The target is a GSKIP domain-containing protein from Brachycera.

Target sequence: MENNVNIHPQDEEIIDWRDEAIAIINDVKPHVSEVFISEKLESNNFHIFLNLRTLENRKCCVKVSGSGFQIAGEEYDTTDALTENPEDVFETPYALLTTISEGYVQSFASKLAERMNALA

Starting nanobody, numbered sequentially along the chain as the target is: QVQLQESGGGLVQAGGSLRLSCAASGTTVSINLVGWYRQAPGKERELVASILLLSGTNYADSVKGRFTISRDNAKNTVYLQMNSLKPEDTAVYYCAVLDLSSWRIADLEDYWGQGTQVTVSS

A model of the two together, with the target as the first chain:
Amino acid sequence: MENNVNIHPQDEEIIDWRDEAIAIINDVKPHVSEVFISEKLESNNFHIFLNLRTLENRKCCVKVSGSGFQIAGEEYDTTDALTENPEDVFETPYALLTTISEGYVQSFASKLAERMNALA
Amino acid sequence: QVQLQESGGGLVQAGGSLRLSCAASGTTVSINLVGWYRQAPGKERELVASILLLSGTNYADSVKGRFTISRDNAKNTVYLQMNSLKPEDTAVYYCAVLDLSSWRIADLEDYWGQGTQVTVSS
Repeated sequence: MENNVNIHPQDEEIIDWRDEAIAIINDVKPHVSEVFISEKLESNNFHIFLNLRTLENRKCCVKVSGSGFQIAGEEYDTTDALTENPEDVFETPYALLTTISEGYVQSFASKLAERMNALA
Repeated sequence: QVQLQESGGGLVQAGGSLRLSCAASGTTVSINLVGWYRQAPGKERELVASILLLSGTNYADSVKGRFTISRDNAKNTVYLQMNSLKPEDTAVYYCAVLDLSSWRIADLEDYWGQGTQVTVSS
């Protein structure tokens, strides 16, 4: 009988994915046309889905989980593009968006420049 | 913890050149978000030159064409080459690095060197 001397199940933090999704949305929102939580796709203790429209007017659905960020669909509220390939998972929303939106890269870069100027 | 050390300042005649260095030590930094700032007595600090990974290099209008910012990732060092120096370039020059390890602009941390004096005599 193995005791849980060092790590207990109750020591693990349960992630509120709606709260995490709201934080991600606030960070990403200035750099995309729209982003919001999918209300048609179920969230649970392990993941949540975001619908996103890039500045180029591309739509997608993004799965957000402890593993990271993954394109789930090429339209809102879809999961038909979802794979189990770990190479399709990005560590950050920046990494994902950089691959699909040049406008995101330029908008994010503009915000970095503003921050650099504000140090003056 | 990141520590920045500027060097290369000093006294130089108008029209001369100096090369400033900013060496990062301690924890390895990504020098993808780096700037040179200057502050003359009685004036506000101003951004002189910057390297931004996504935007490339940028310069204040007052130094464009005369100053060049560059980096050497192997040495963890940023440079400011200053040519055709004018008395108006007299200031304390500071390097600063922004750490974007969290990918969030709201969580950026700035690190500063102590400054190096540049004095341009006429």

All structures here are computed, and the effects on binding are estimates drawn from them that no experiment has tested.

## Candidate 1: positions 53, 102 and 108

The L53->G/S102->A/L108->Y variant is predicted to bind the target much more tightly than the starting design. In CDR3, the original L108 lies against target R115 and hydrogen-bonds to it through the backbone. Y108 keeps that bond and lays its ring against target F108 and L112, a hydrophobic helix face that suits an aromatic side chain. A102, also in CDR3, only grazes target T92, and CDR2 position 53 makes no lasting contact before or after.

The whole pose shifts as well. Binder L33, L98 and L100 gain contacts with target M116, R115 and Y94, respectively, while binder L52 and L54 give some up. The tyrosine is a plausible contributor, but this comparison cannot separate the three mutations. All are carried forward, and this design becomes the parent, the best so far.

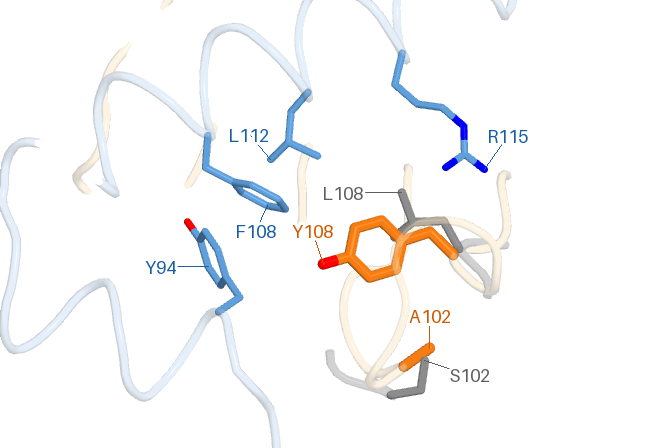
L108->Y and S102->A, with the old binder laid onto the new pose near target Y94, F108, L112 and R115; old side chains are gray, new ones orange and target residues blue. Dashes in these pictures mark polar contacts in a single prediction; the text counts only contacts that most of the models share.

## Candidate 2: position 58

With N58->L, the predicted affinity for the target falls sharply. The CDR2 asparagine has no stable target contact, whereas the leucine rests against target A109. An added hydrophobic contact would ordinarily seem helpful, so the contacts do not explain the loss. The parent keeps N58.

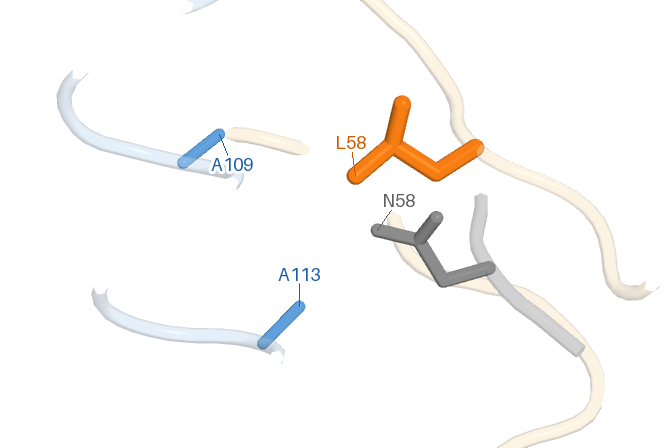
N58->L with target A109 and A113.

## Candidate 3: position 108

The binder with Y108->L should bind far less avidly than the parent. This reversion isolates one mutation from candidate 1. The tyrosine covers target F108 and L112 and makes a backbone hydrogen bond to R115; the leucine merely brushes L112 and R115. Binder L98 also loses target R115, L100 loses Y94, and W103 loses V64.

We can infer that the larger ring both fills its own site and helps seat the rest of CDR3. Y108 stays.

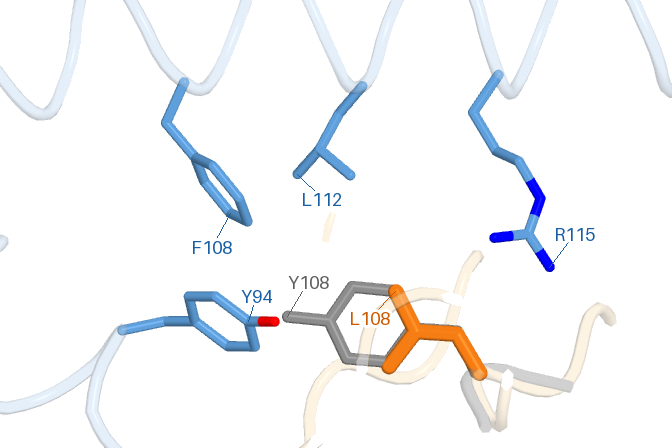
Y108->L with target Y94, F108, L112 and R115.

## Candidate 4: positions 34, 101 and 102

Probably, V34->K/S101->I/A102->K leaves the binder holding the target much less tightly. In the parent, CDR1 residue V34 just reaches target M116, and CDR3 residues S101 and A102 just reach T92. The variant has no reliably modeled pose, so its contacts cannot be read.

Lightly contacting positions are not necessarily free to change. Two long, charged lysines and a branched isoleucine may disturb the binder's own structure or crowd the interface, though we cannot say which is responsible. The parent is unchanged.

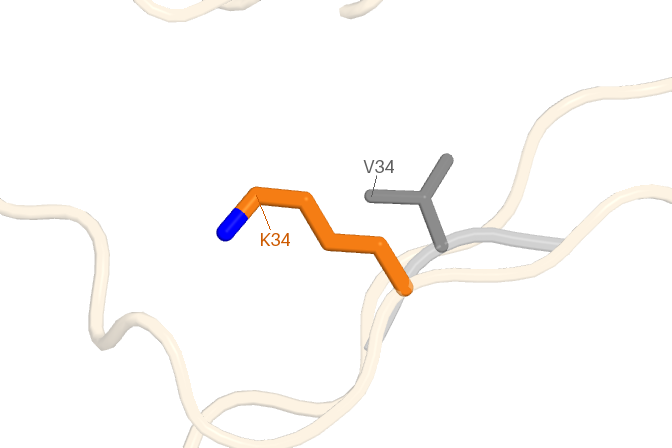
V34->K, with no target residue near enough to be drawn.

## Candidate 5: position 103

W103->N greatly weakens the predicted affinity. In the parent, this CDR3 tryptophan sits among target W17, I24, V64, F69, T92 and P93, a largely hydrophobic pocket assembled from helix, strand and loop. It also hydrogen-bonds to the backbone of target E91.

With asparagine, the complex can no longer be modeled with confidence. A small polar amide cannot replace the broad surface of an indole, and since this is a single mutation, it is good evidence that W103 is an anchor. The tryptophan is retained.

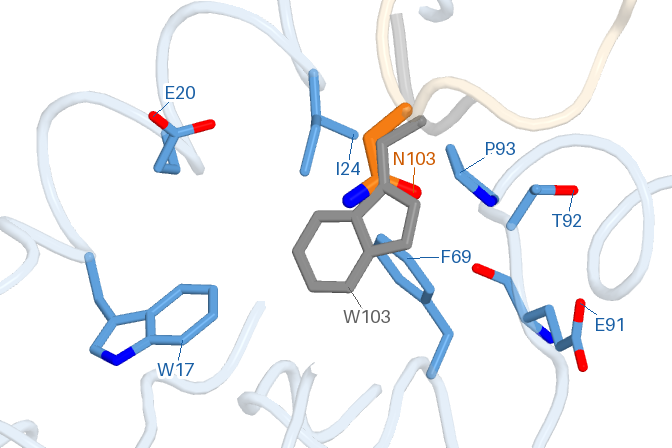
W103->N with target W17, I24, F69, E91, T92 and P93.

## Candidate 6: positions 103 and 105

Carrying W103->F/I105->V, the binder is expected to form a much weaker interaction than the parent does. Both changes look conservative, yet no dependable pose emerges. Phenylalanine is smaller than tryptophan and lacks the ring NH that can donate a hydrogen bond to target E91. Valine shortens CDR3 residue I105, which lies against target D27 and F108 and makes backbone hydrogen bonds to D27 and R115.

Trimming two neighboring side chains may loosen the fit, but their individual costs are unknown. Neither mutation is kept.

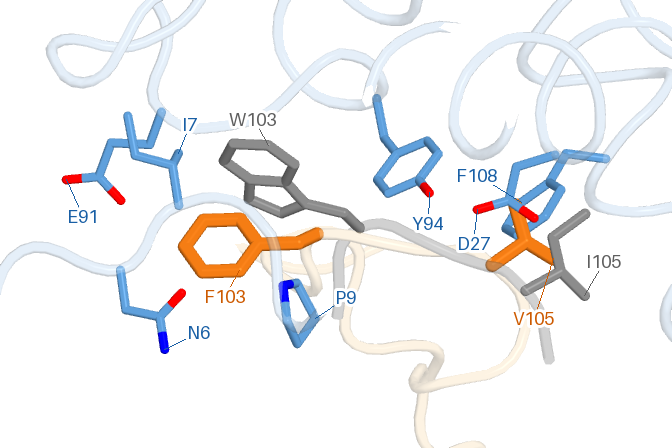
W103->F/I105->V with target residues including D27, E91, Y94 and F108.

## Candidate 7: position 105

The I105->P variant is predicted to bind much less tightly than the parent. Proline preserves the contacts with target D27 and F108 and the backbone hydrogen bond to R115. The backbone bond to D27 disappears, as we would expect from a residue with no amide hydrogen to donate.

Binder W103 also loses touch with target V64 and P93. The likely lesson is that the main chain at position 105 both binds the target and positions the nearby anchor. I105 remains.

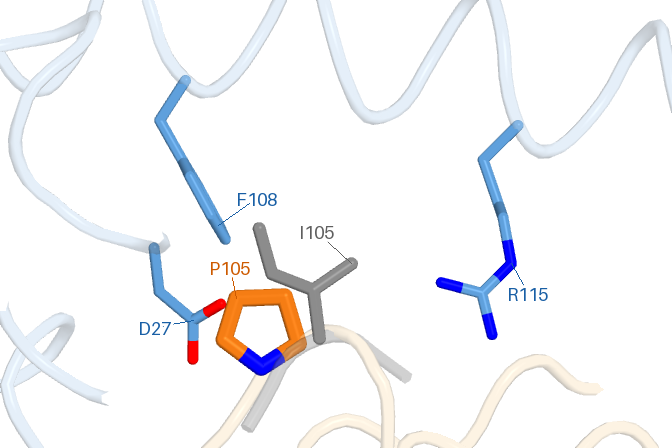
I105->P with target D27, F108 and R115.

## Candidate 8: positions 55 and 98

With S55->D/L98->D, the computed affinity drops steeply. In the parent, CDR2 residue S55 skims target V105, and CDR3 residue L98 nestles against R115 and M116. The variant's placement is too uncertain to interpret.

An aspartate near an arginine might suggest a salt bridge, but it also removes leucine's nonpolar surface beside the methionine, and burying a carboxylate is costly. That may explain the loss, although D55 could contribute. Both mutations are dropped.

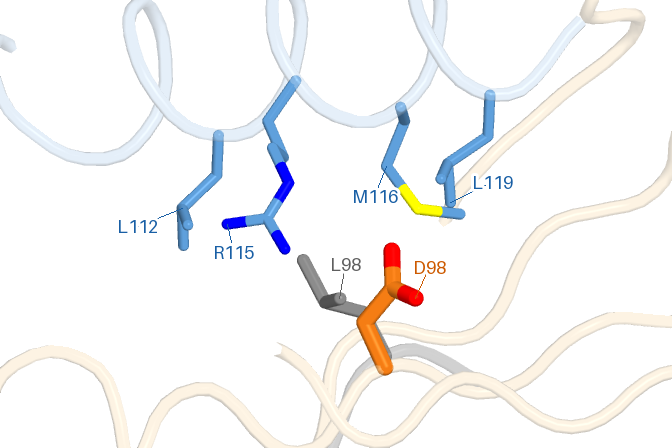
L98->D, with the variant laid onto the parent's pose, near target L112, R115, M116 and L119.

## Candidate 9: positions 98 and 104

The binder with L98->A/R104->V should bind much less avidly than the parent. No trustworthy pose is found. Alanine is probably too short to reach across target R115 and M116 as L98 does. CDR3 residue R104 lies against target A23, close to the acidic E20 and D27, and valine removes both its reach and its positive charge. Either change could be responsible, and the parent stands.

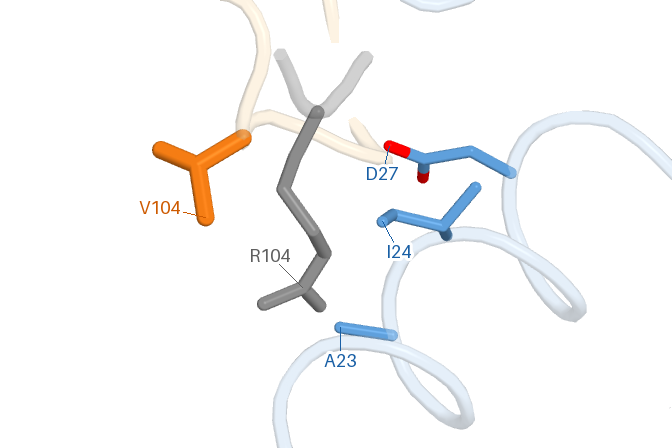
R104->V with target A23, I24 and D27.

## Candidate 10: positions 103, 104 and 108

W103->I/R104->T/Y108->T probably leaves the binder attached far less tightly. The mutations remove the tryptophan from its pocket, the arginine from target A23, and the tyrosine from target F108 and L112. The model does not settle on a convincing complex.

Short, beta-branched side chains are poor substitutes for broad rings. The result agrees with the single mutations at 103 and 108, but says little about 104 alone. Nothing is carried forward.

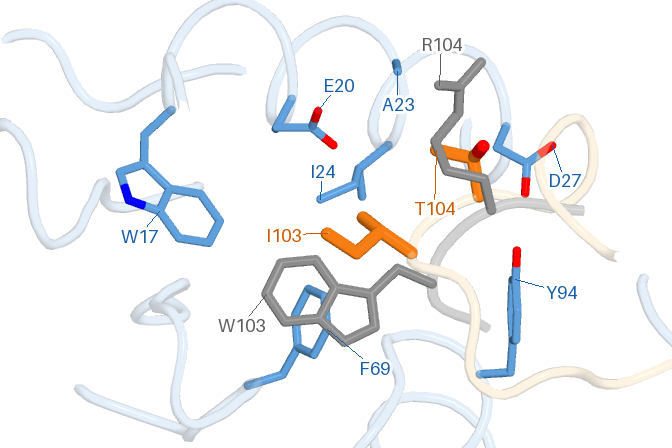
W103->I and R104->T with target residues including W17, A23, I24, D27 and F69.

## Candidate 11: positions 101 and 104

S101->R/R104->K weakens the predicted affinity considerably. R101 only grazes target T92, just as serine does, so its added length earns no new contact. K104 gives up the arginine's contact with target A23 and makes only a glancing one with E20.

Position 104 is still positive, so charge there is not enough to protect this variant. Arginine's flat guanidinium group may fit better, or the extra bulk and charge at 101 may do the harm. We keep the same parent.

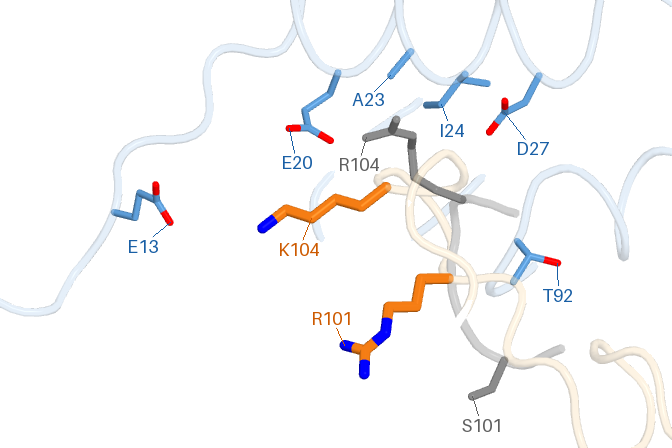
S101->R/R104->K with target residues including E20, A23, D27 and T92.

## Candidate 12: position 56

Carrying G56->A, the binder forms a predicted interaction that is stronger than the parent's. The CDR2 glycine has no persistent contact, while alanine's methyl group meets target V105 and Q106. It plausibly fills a small gap against the helix and may also stiffen the loop.

Other contacts adjust. Binder L33 gains target A109. Framework residue Y37 moves its hydrogen bond from the backbone of target M116 to that of A113, gaining N117 and releasing L119 and A120. This candidate becomes the parent.

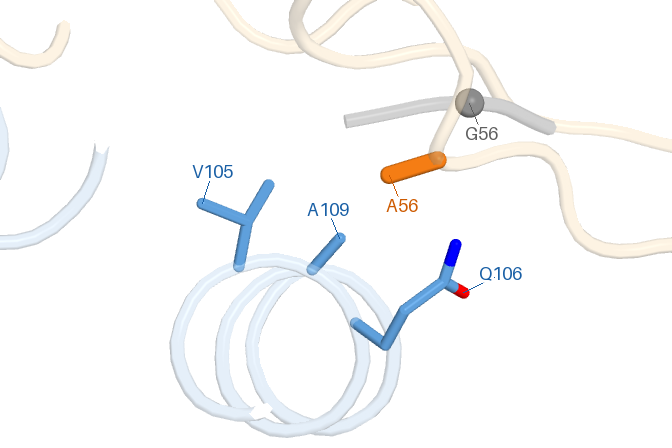
G56->A, with the old binder laid onto the new pose, near target V105, Q106 and A109.

## Candidate 13: positions 52 and 104

The L52->E/R104->E variant is expected to bind much less tightly than the new parent. CDR2 residue L52 contacts target Y94, V105 and A109, a mostly nonpolar patch ill suited to a carboxylate. At 104, glutamate replaces the arginine beside target A23 and reverses the charge near E20 and D27.

Both changes are chemically unfavorable, but with no credible pose we cannot divide the blame. Neither is adopted.

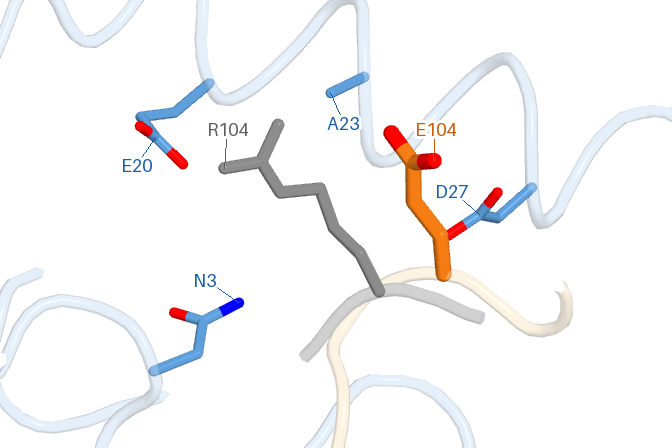
R104->E, with the variant laid onto the parent's pose, near target E20, A23 and D27.

## Candidate 14: positions 55, 100 and 104

With S55->F/L100->K/R104->Y, the modeled affinity falls a long way. The binding pose is again unresolved. S55 has no regular target contact in this parent, so phenylalanine adds bulk with no evident partner. Lysine introduces a charge where CDR3 residue L100 rests against target Y94, and tyrosine removes the charge of R104 beside target A23. Any of these might matter, and the parent is retained.

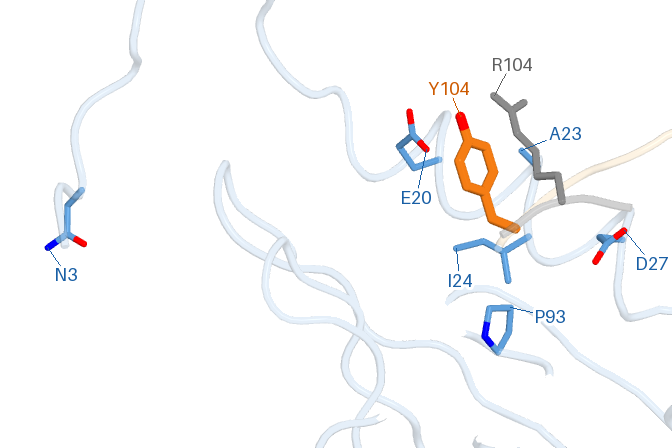
R104->Y with target residues including E20, A23, I24, D27 and P93.

## Candidate 15: positions 33 and 58

The binder with L33->A/N58->L should bind more avidly than the parent. In CDR1, L33 contacts target A109 and L112, whereas the smaller A33 contacts M116. In CDR2, N58 lies against target S110, whereas L58 only brushes A113. The pose shifts: binder Y37 trades target A113 and N117 for its earlier hydrogen bond to the M116 backbone and its contacts with L119 and A120, while framework residue R45 loses A120.

Recall that N58->L alone was strongly unfavorable in candidate 2. Here it accompanies A33 and A56, so its effect may depend on the surroundings, or A33 may outweigh its cost. Perhaps the smaller residue at 33 lets the helix settle differently, but neither mutation is isolated in this parent. Both are kept.

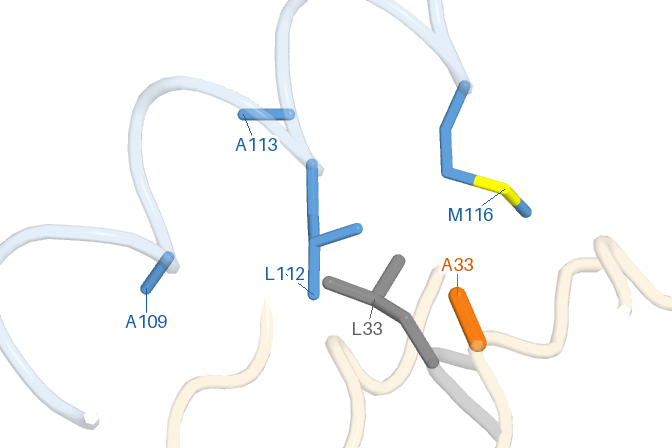
L33->A with target A109, L112, A113 and M116.

## The final design and the target's preferences

Candidate 15 is the best design overall. It carries L33->A/L53->G/G56->A/N58->L/S102->A/L108->Y, has a confidently modeled interface, and is predicted to bind much more tightly than the starting nanobody.

Final sequence: QVQLQESGGGLVQAGGSLRLSCAASGTTVSINAVGWYRQAPGKERELVASILGLSATLYADSVKGRFTISRDNAKNTVYLQMNSLKPEDTAVYYCAVLDLSAWRIADYEDYWGQGTQVTVSS

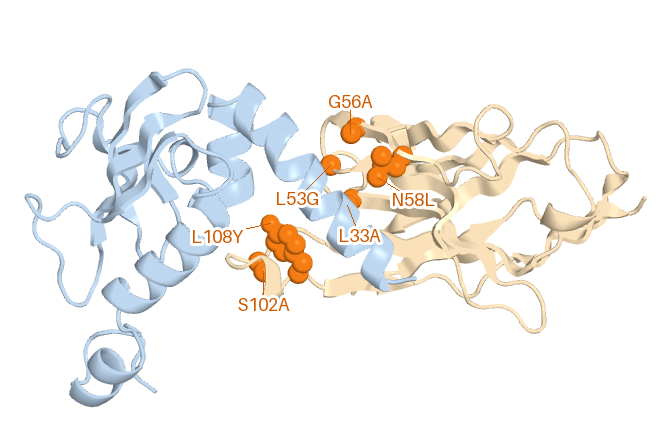
The final complex, with the target pale blue, the binder pale orange and side chains that differ from the start as orange spheres.

The predictions favor a binder whose CDR3 fills a pocket and grips the adjacent helices. Single mutations support tryptophan at 103 for the pocket around target W17, I24 and F69, and tyrosine at 108 against target F108. They also support isoleucine over proline at 105, where the backbone bonds to target D27 and R115. Arginine at 104 forms a salt bridge with target D27 in the final model, and every variant replacing it fares worse, though always alongside other mutations.

Along the target helix from V105 to L119, the models favor mostly nonpolar side chains of fitting size: leucines at binder positions 52, 98 and 100, on evidence from combined mutations, and alanine at 56. A33 and L58 are supported only as a pair. Framework residues Y37, R45, L47 and W112, never varied, hold the far end of this helix around target M116 and L119.

The predictions argue against shrinking the aromatic anchors, removing the backbone NH at 105, placing charges on the hydrophobic patches, and assuming that bulk at the rim or one extra contact will improve binding.